The target is a rhodanese domain-containing protein from Saccharomycetaceae: MAGQSGFWKSVSDAWNGVPVAGGDDGSRSGDDGGSGAPLPEVDFDAVCQSVRDGSAVIVDVREPAEYSVVSIPGSLNVPYTSHPDAMALQPHEFEQILGVTKPPTEGRRLVFMCASGMRANRAARVAKSAGYSDVAVYKGSMNDWVSRGGNKMKL

The starting design is an 88-residue minibinder: PLSEEDRRLYLYLAMSHLIDVVVENAEELEERGKSLEEQVREFVRANPEGVLDLMEYLMREKIAPNASEEEKEELVEEVKEEIRRLAQ

Co-folded model of the target and the binder:
Amino acid sequence: MAGQSGFWKSVSDAWNGVPVAGGDDGSRSGDDGGSGAPLPEVDFDAVCQSVRDGSAVIVDVREPAEYSVVSIPGSLNVPYTSHPDAMALQPHEFEQILGVTKPPTEGRRLVFMCASGMRANRAARVAKSAGYSDVAVYKGSMNDWVSRGGNKMKL
Amino acid sequence: PLSEEDRRLYLYLAMSHLIDVVVENAEELEERGKSLEEQVREFVRANPEGVLDLMEYLMREKIAPNASEEEKEELVEEVKEEIRRLAQ
Repeated sequence: MAGQSGFWKSVSDAWNGVPVAGGDDGSRSGDDGGSGAPLPEVDFDAVCQSVRDGSAVIVDVREPAEYSVVSIPGSLNVPYTSHPDAMALQPHEFEQILGVTKPPTEGRRLVFMCASGMRANRAARVAKSAGYSDVAVYKGSMNDWVSRGGNKMKL
Repeated sequence: PLSEEDRRLYLYLAMSHLIDVVVENAEELEERGKSLEEQVREFVRANPEGVLDLMEYLMREKIAPNASEEEKEELVEEVKEEIRRLAQ
């Protein structure tokens, strides 16, 4: 019981160190609050297949503290709250800020996920606007993955 | 009985989902000087009973749907305590 108050604190400490830093690009013009056709969705089985064969890049847009607790094998962490425009960055800036190579705009589908799919939908639209032609959202995201036992599978 | 690791995971997922809700319902990001924790606290304080109901629904139906009723009640009570603590 005594450790319960630290639960939220440990997650929030990771978040408190990274305010949203949008000031260096002037005012943002990306006010597309989810307009347009709904993005394609994938399910648990499709994500499992992607883990096994590498056919898609799974992009987890949760914050690093969330990602460190549980993550889909091979997934890429691109935190949305900390870096909402990350998928629009130039490849070298992306790599310097996030420490990983930016996925190519063609070749593989990008499957965006978060806790439930909400942040993922926003990040996927940023990626689509940045030139990624094949983007989808894992609806249910980590909630679905864990509820179906994905975190306990040997993939 | 629910393992300590699974209990902690389910609680983390509930709070992760709350972040989804907060971000989805953010009208502006112009308050960027505020930490994510501050944004979550303000959201909870604006409608504490609504957040409590949402967290109970999510725990029961999305996060731990296969848990026993006793386990669900324990998880729900624990997440509600965290939400009440955030509202303070």

The site on the target combines an aromatic patch (Phe7, Trp8, Trp15), a hydrophobic surface (Val70, Met142, Val146) and a polar region around Glu66, Ser116, Arg119 and Arg122. Binder helix 1 supplies most of the starting contacts. All complexes here are computed models, so every binding outcome is a prediction rather than a measurement. Substitutions always refer to the binder.

## Round 1: Ile19, Ser35

The first variant carries p.Ile19Met and p.Ser35Thr. Ile19 packs against target Trp15 and Arg119, while Ser35 grazes target Asn16. Predicted binding is much weaker, and the model cannot place the binder reliably. Flexible methionine may fill the space less well than branched isoleucine.

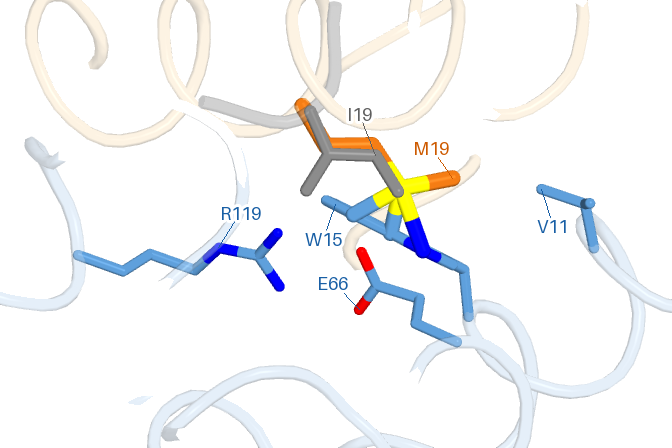
p.Ile19Met near target Trp15 and Arg119, with the old side chain gray, the new one orange and target residues blue. In every panel, a dashed line is a polar contact in that particular model; the text counts only contacts that most of the models share.

## Round 2: Leu11, Val23, Pro65

Next come p.Leu11Ile, p.Val23Phe and p.Pro65Asn. Leu11 touches target Phe7, Val23 lies against target Tyr80 and Arg119, and Pro65 meets target Ser147. The combination is predicted to be strongly deleterious, with no dependable pose. A phenyl ring may be too large for valine's place.

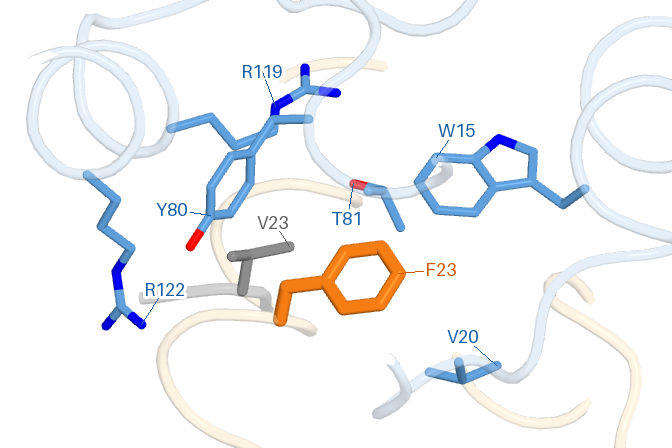
p.Val23Phe beside target Tyr80, Arg119 and Arg122.

## Round 3: Ile19, Leu86

The substitutions p.Ile19Tyr and p.Leu86Arg replace side chains resting on target Trp15 and Trp8, respectively. Predicted affinity is far lower. The binding mode is unresolved, but both changes bring larger, more polar groups to aromatic surfaces.

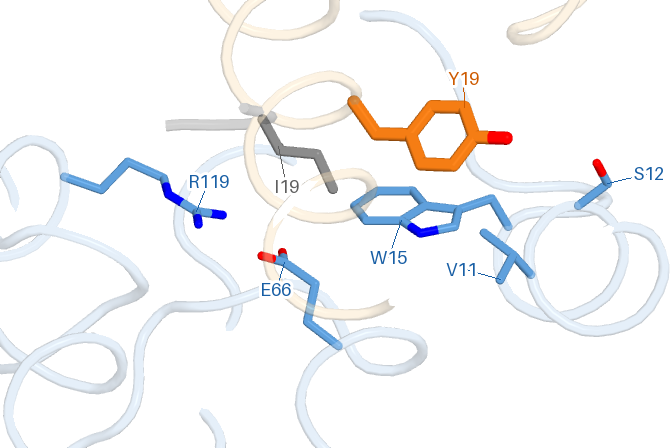
p.Ile19Tyr with target Trp15, Glu66 and Arg119.

## Round 4: Asp6, Met55, Leu86

This round combines p.Asp6Glu, p.Met55Ile and p.Leu86Gln. Asp6 forms a salt bridge with target Lys152, Met55 has no consistent contact, and Leu86 touches target Trp8. Predicted binding is much weaker, and no clear complex emerges. Glutamate keeps the charge, so the polar glutamine or altered packing within the binder may matter more.

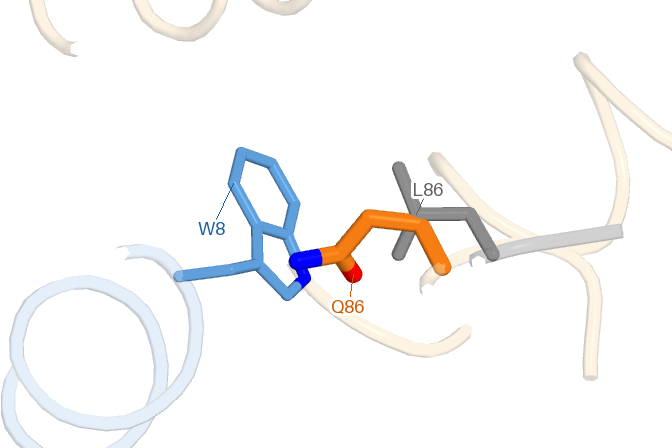
p.Leu86Gln near target Trp8, overlaid on the earlier pose.

## Round 5: Arg7, Ser16, Glu78

Among the sites of p.Arg7Lys, p.Ser16Ala and p.Glu78Pro, only Ser16 engages the target, hydrogen-bonding to Glu66 and, through a backbone interaction, Arg119. The set is predicted to be highly deleterious and leaves the pose uncertain. Alanine lacks the hydroxyl, and proline could disrupt binder helix 4.

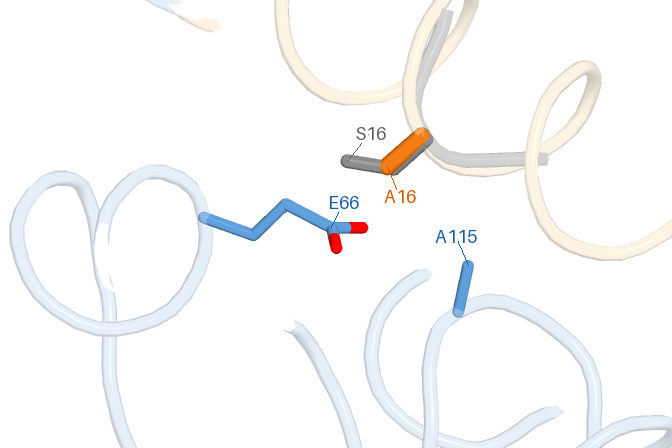
p.Ser16Ala near target Glu66 and Ala115, overlaid on the earlier pose.

## Round 6: Ile19, Arg32

Here p.Ile19Met, again facing target Trp15 and Arg119, joins p.Arg32Ser, at a loop residue brushing target Pro19 and Gly22. Predicted affinity is far lower, without a credible docking. The repeat casts suspicion on methionine, though neither round isolates it.

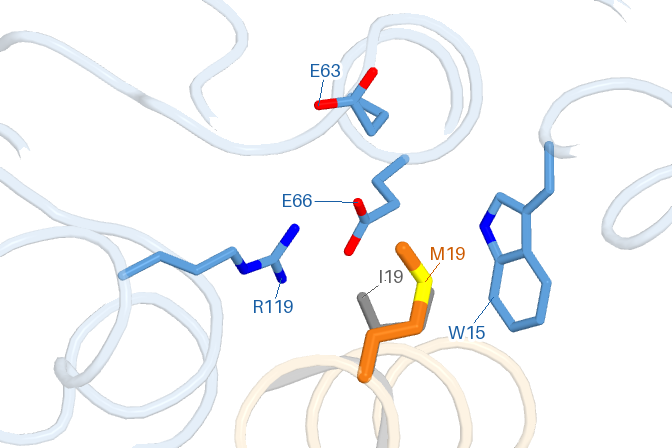
p.Ile19Met among target Trp15, Glu63, Glu66 and Arg119.

## Round 7: Arg8, Glu82

Two aromatics enter with p.Arg8Phe and p.Glu82Tyr. Arg8 makes no lasting contact, and Glu82 skims target Gln4, Ser5 and Trp8. Predicted binding is weaker. Phe8 now meets target Phe7 and Tyr82 meets target Trp8, but the binder shifts and its Leu86 leaves that tryptophan. The new packing may not compensate for the rearrangement.

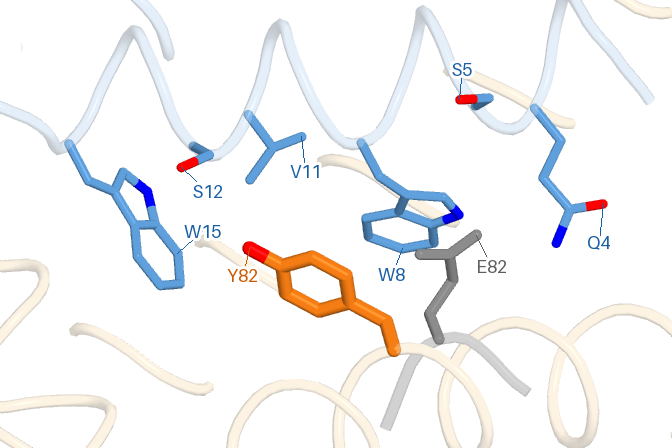
p.Glu82Tyr near target Gln4, Ser5 and Trp8.

## Round 8: Glu24, Glu37

The pair p.Glu24Leu and p.Glu37Val removes two acids. Glu24 packs against target Met118 and forms a salt bridge with target Arg122; Glu37 hydrogen-bonds to target Ser12. Predicted affinity is much lower, and placement becomes unreliable, plausibly because hydrocarbon side chains can make neither polar bond.

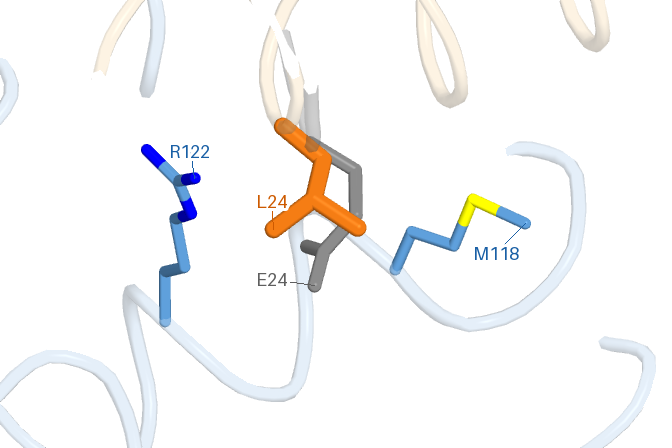
p.Glu24Leu beside target Met118 and Arg122, overlaid on the earlier pose.

## Round 9: Ser16, Ile19, Val21

The substitutions are p.Ser16Arg, p.Ile19Arg and p.Val21Ile. Ser16 bonds to target Glu66, Ile19 touches target Trp15 and Arg119, and Val21 grazes target Met118. Together they are predicted to be severely deleterious, yielding no settled pose. Two long, positive side chains could crowd and repel target Arg119.

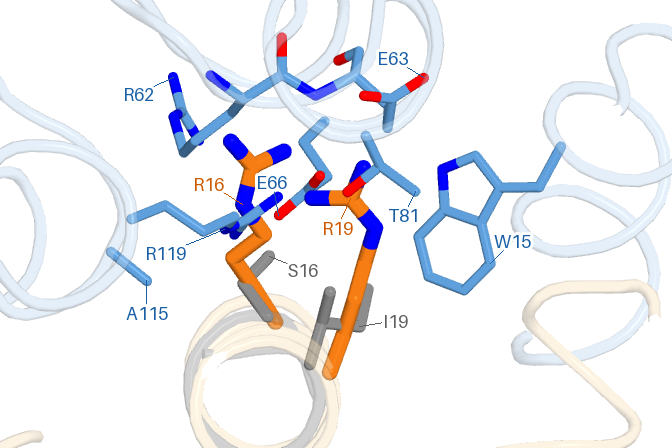
p.Ser16Arg and p.Ile19Arg near target Glu66 and Arg119, overlaid on the earlier pose.

## Round 10: Leu13, Leu36

With p.Leu13Phe and p.Leu36Ile, two leucines change shape. Leu13 rests on target Met142 and Val146, and Leu36 on target Trp15 and Thr81. Predicted binding is far weaker, with the orientation in doubt. Both replacements are hydrophobic, suggesting that fit matters too.

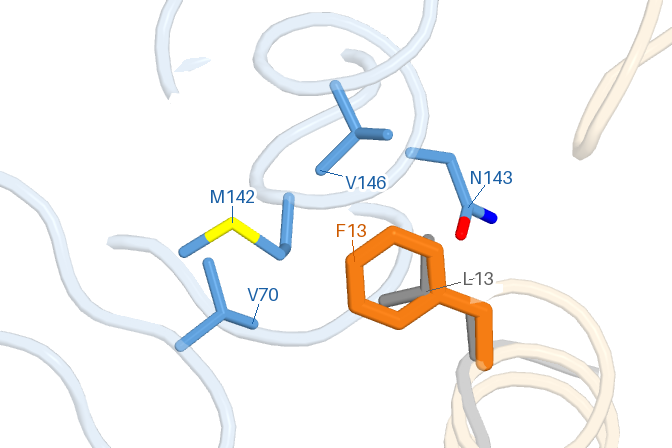
p.Leu13Phe by target Met142 and Val146, overlaid on the earlier pose.

## Round 11: Val23, Leu36, Val40

This variant brings together p.Val23Phe, p.Leu36Thr and p.Val40Leu. Val23 contacts target Tyr80, Arg119 and Arg122, Leu36 contacts target Trp15 and Thr81, and Val40 has no regular partner. Predicted affinity is much lower, and the model finds no convincing arrangement. Phenylalanine may again be too bulky, while threonine, like isoleucine, branches closer to the backbone than leucine.

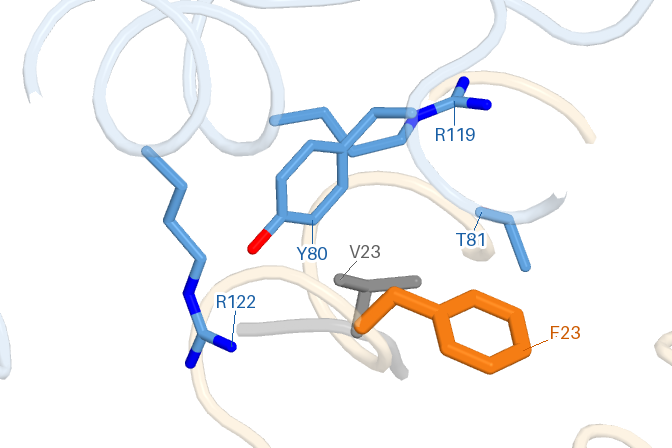
p.Val23Phe near target Tyr80 and Arg122, overlaid on the earlier pose.

## Round 12: Tyr12, Asp20

The next pair is p.Tyr12Met and p.Asp20Trp. Tyr12 packs against target Phe7, Val11 and Val69 and bonds to Ser10. Asp20 hydrogen-bonds to both backbone and side chain of target Ser116 and forms a salt bridge with target Arg119. The changes are predicted to be strongly deleterious, leaving no trustworthy pose. Bulky, uncharged tryptophan probably cannot sustain aspartate's network.

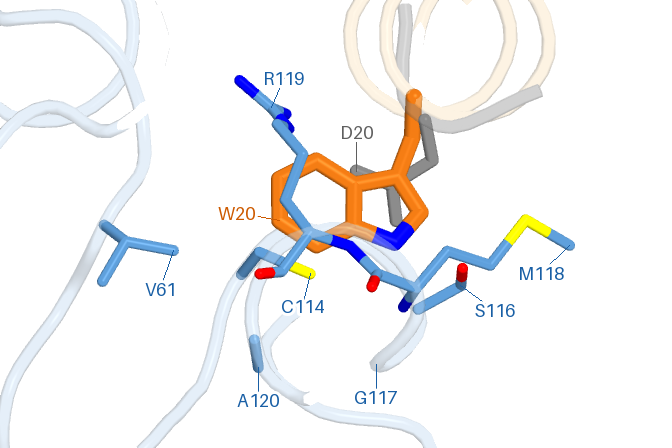
p.Asp20Trp among target Ser116, Met118 and Arg119, overlaid on the earlier pose.

## Round 13: Tyr10, Val79, Leu86

This round introduces p.Tyr10Arg, p.Val79Leu and p.Leu86Met. Tyr10 brushes target Val146, Val79 has no persistent contact, and Leu86 touches target Trp8. Predicted binding is stronger, and all three carry forward in the best design so far.

Arg10 still only brushes the target, and neither Leu79 nor Met86 holds a contact. The pose shifts, with binder Val23 gaining packing against target Arg122 and binder Asp20 leaving target Ala115. These contacts do not readily explain the gain.

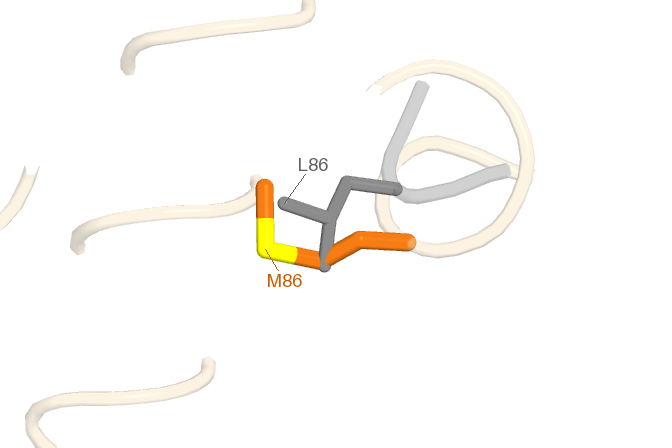
p.Leu86Met, with the old binder overlaid on the new pose and no target residue near enough to draw.

## Round 14: Met15, Val23, Leu54

The updated design receives p.Met15Gly, p.Val23Glu and p.Leu54Arg. Met15 now lacks a steady contact, Val23 packs against target Tyr80, Arg119 and Arg122, and Leu54 against target Trp8 and Val11. Predicted affinity is far lower.

In a shifted pose, Glu23 bonds to target Thr81 and forms a salt bridge with target Arg122, but binder Glu24 loses its own bridge to that arginine. Arg54 leaves the hydrophobic patch, and Gly15 barely reaches it. The likely result is one salt bridge traded for another at the cost of packing, with glycine perhaps loosening helix 1.

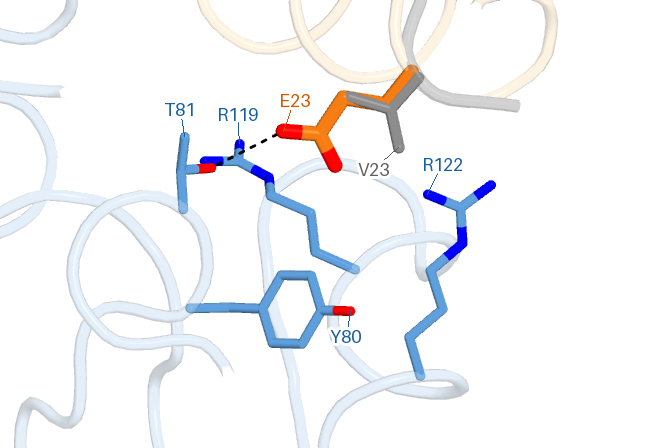
p.Val23Glu near target Thr81 and Arg122, with the old binder overlaid on the new pose.

## Round 15: Glu27, Gly50, Leu54

Next are p.Glu27Met, p.Gly50Glu and p.Leu54Val. Glu27 has no stable contact, Gly50 grazes target Phe7, and Leu54 lies on target Trp8 and Val11. Predicted binding is much weaker, and the complex is poorly defined. Valine may fall short of the patch, while glutamate puts charge beside it.

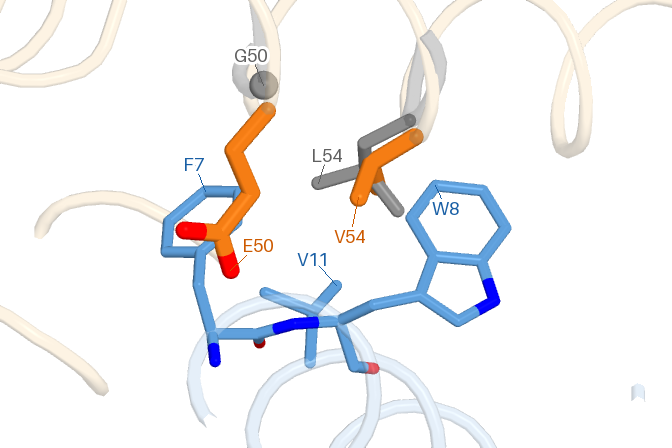
p.Leu54Val and p.Gly50Glu near target Phe7, Trp8 and Val11, overlaid on the earlier pose.

## Round 16: His17, Lys62

The substitutions p.His17Ile and p.Lys62His alter two residues touching target Trp15. His17 also packs against target Ser116 and hydrogen-bonds to target Asn143. The pair is predicted to be strongly beneficial, and both join the best design so far.

Ile17 packs against target Trp15, Ala115 and Asn143, while His62 keeps the tryptophan contact and adds a backbone hydrogen bond with that asparagine. Nonpolar packing may thus improve while the asparagine retains a partner, although neither substitution is tested alone.

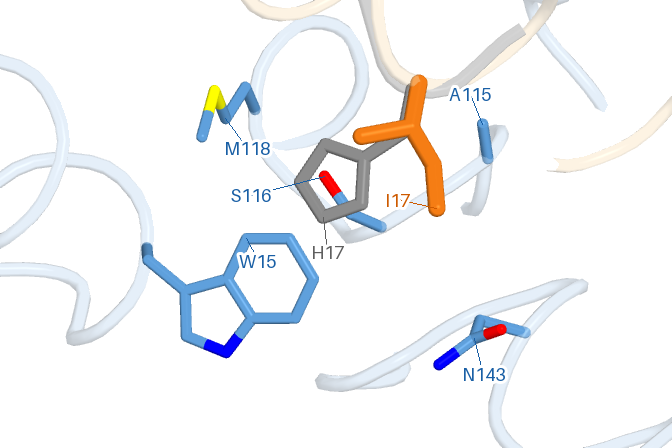
p.His17Ile among target Trp15, Ala115 and Asn143.

## Round 17: Leu9, Asn47, Leu54

This variant adds p.Leu9Phe, p.Asn47His and p.Leu54Ile. Leu9 sits on target Val70 and Val146, Asn47 skims target Phe7, and Leu54 contacts target Phe7, Trp8 and Val11. Predicted affinity is much lower, with no assured placement. Leucine's shape may matter at both packed positions.

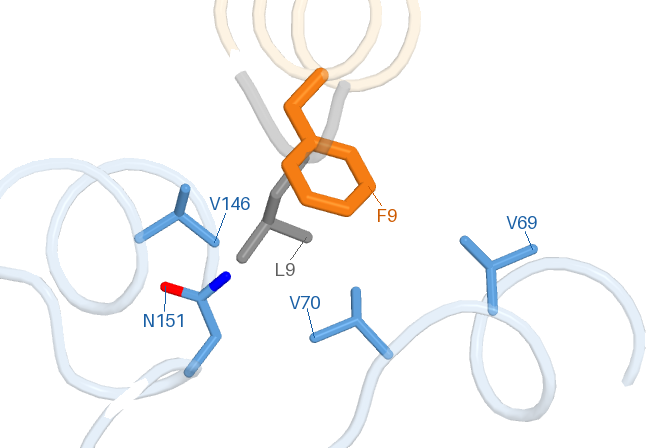
p.Leu9Phe near target Val70 and Val146.

## Round 18: Leu13, Ile19, Ile63

Here the changes are p.Leu13Ala, p.Ile19Ala and p.Ile63Gln. Leu13 touches target Met142 and Val146, Ile19 now touches target Glu66 and Arg119, and Ile63 grazes target Asn143. Predicted binding is far weaker, and the pose is indeterminate. Since larger residues at 13 and 19 also fare poorly, both positions may need a close fit.

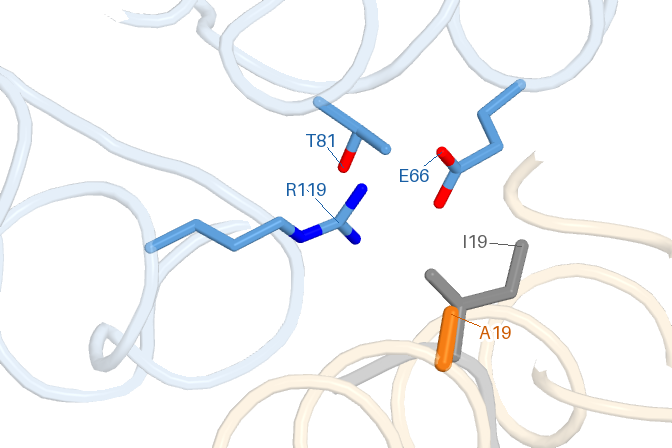
p.Ile19Ala near target Glu66, Thr81 and Arg119.

## The resulting design

The best design overall comes from round 16 and carries p.Tyr10Arg, p.His17Ile, p.Lys62His, p.Val79Leu and p.Leu86Met. Its interface is confidently modeled, and its predicted binding is far stronger than that of the starting design.

Its sequence is: PLSEEDRRLRLYLAMSILIDVVVENAEELEERGKSLEEQVREFVRANPEGVLDLMEYLMREHIAPNASEEEKEELVEELKEEIRRMAQ

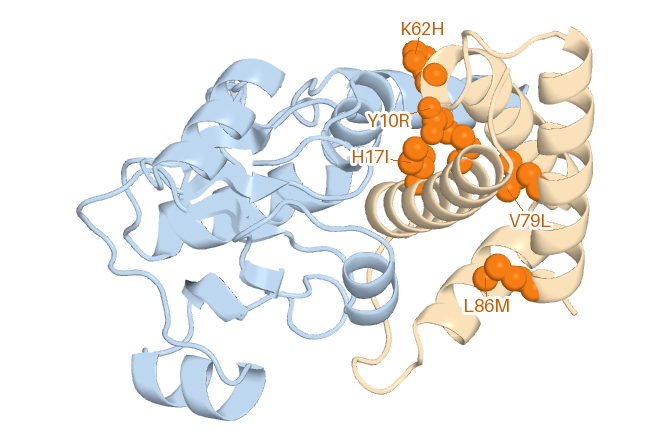
The final complex, with the target pale blue, the binder pale orange and side chains that differ from the start as orange spheres.

## What the target favors

Because substitutions come in groups, preferences at single positions remain inferences. The predictions favor closely fitted aliphatic side chains: binder Leu9 and Leu13 on the target's Val146 surface, Ile19 and Val23 beside target Arg119, Leu36 at target Thr81, and Leu54 on target Phe7, Trp8 and Val11. The largest predicted gain pairs binder Ile17 with His62 around target Trp15 and Asn143.

The polar region favors a small hydroxyl at binder position 16 for target Glu66, and acids at 20 and 24 for target Ser116, Arg119 and Arg122. Binder Asp6 pairs with target Lys152 at the edge.

The predictions argue against aromatic bulk at binder positions 9, 13, 19, 20 and 23, truncation at 13 and 19, added positive charge beside target Arg119, and charge at 54. Even a new salt bridge or aromatic contact can accompany weaker predicted binding when existing interactions are displaced.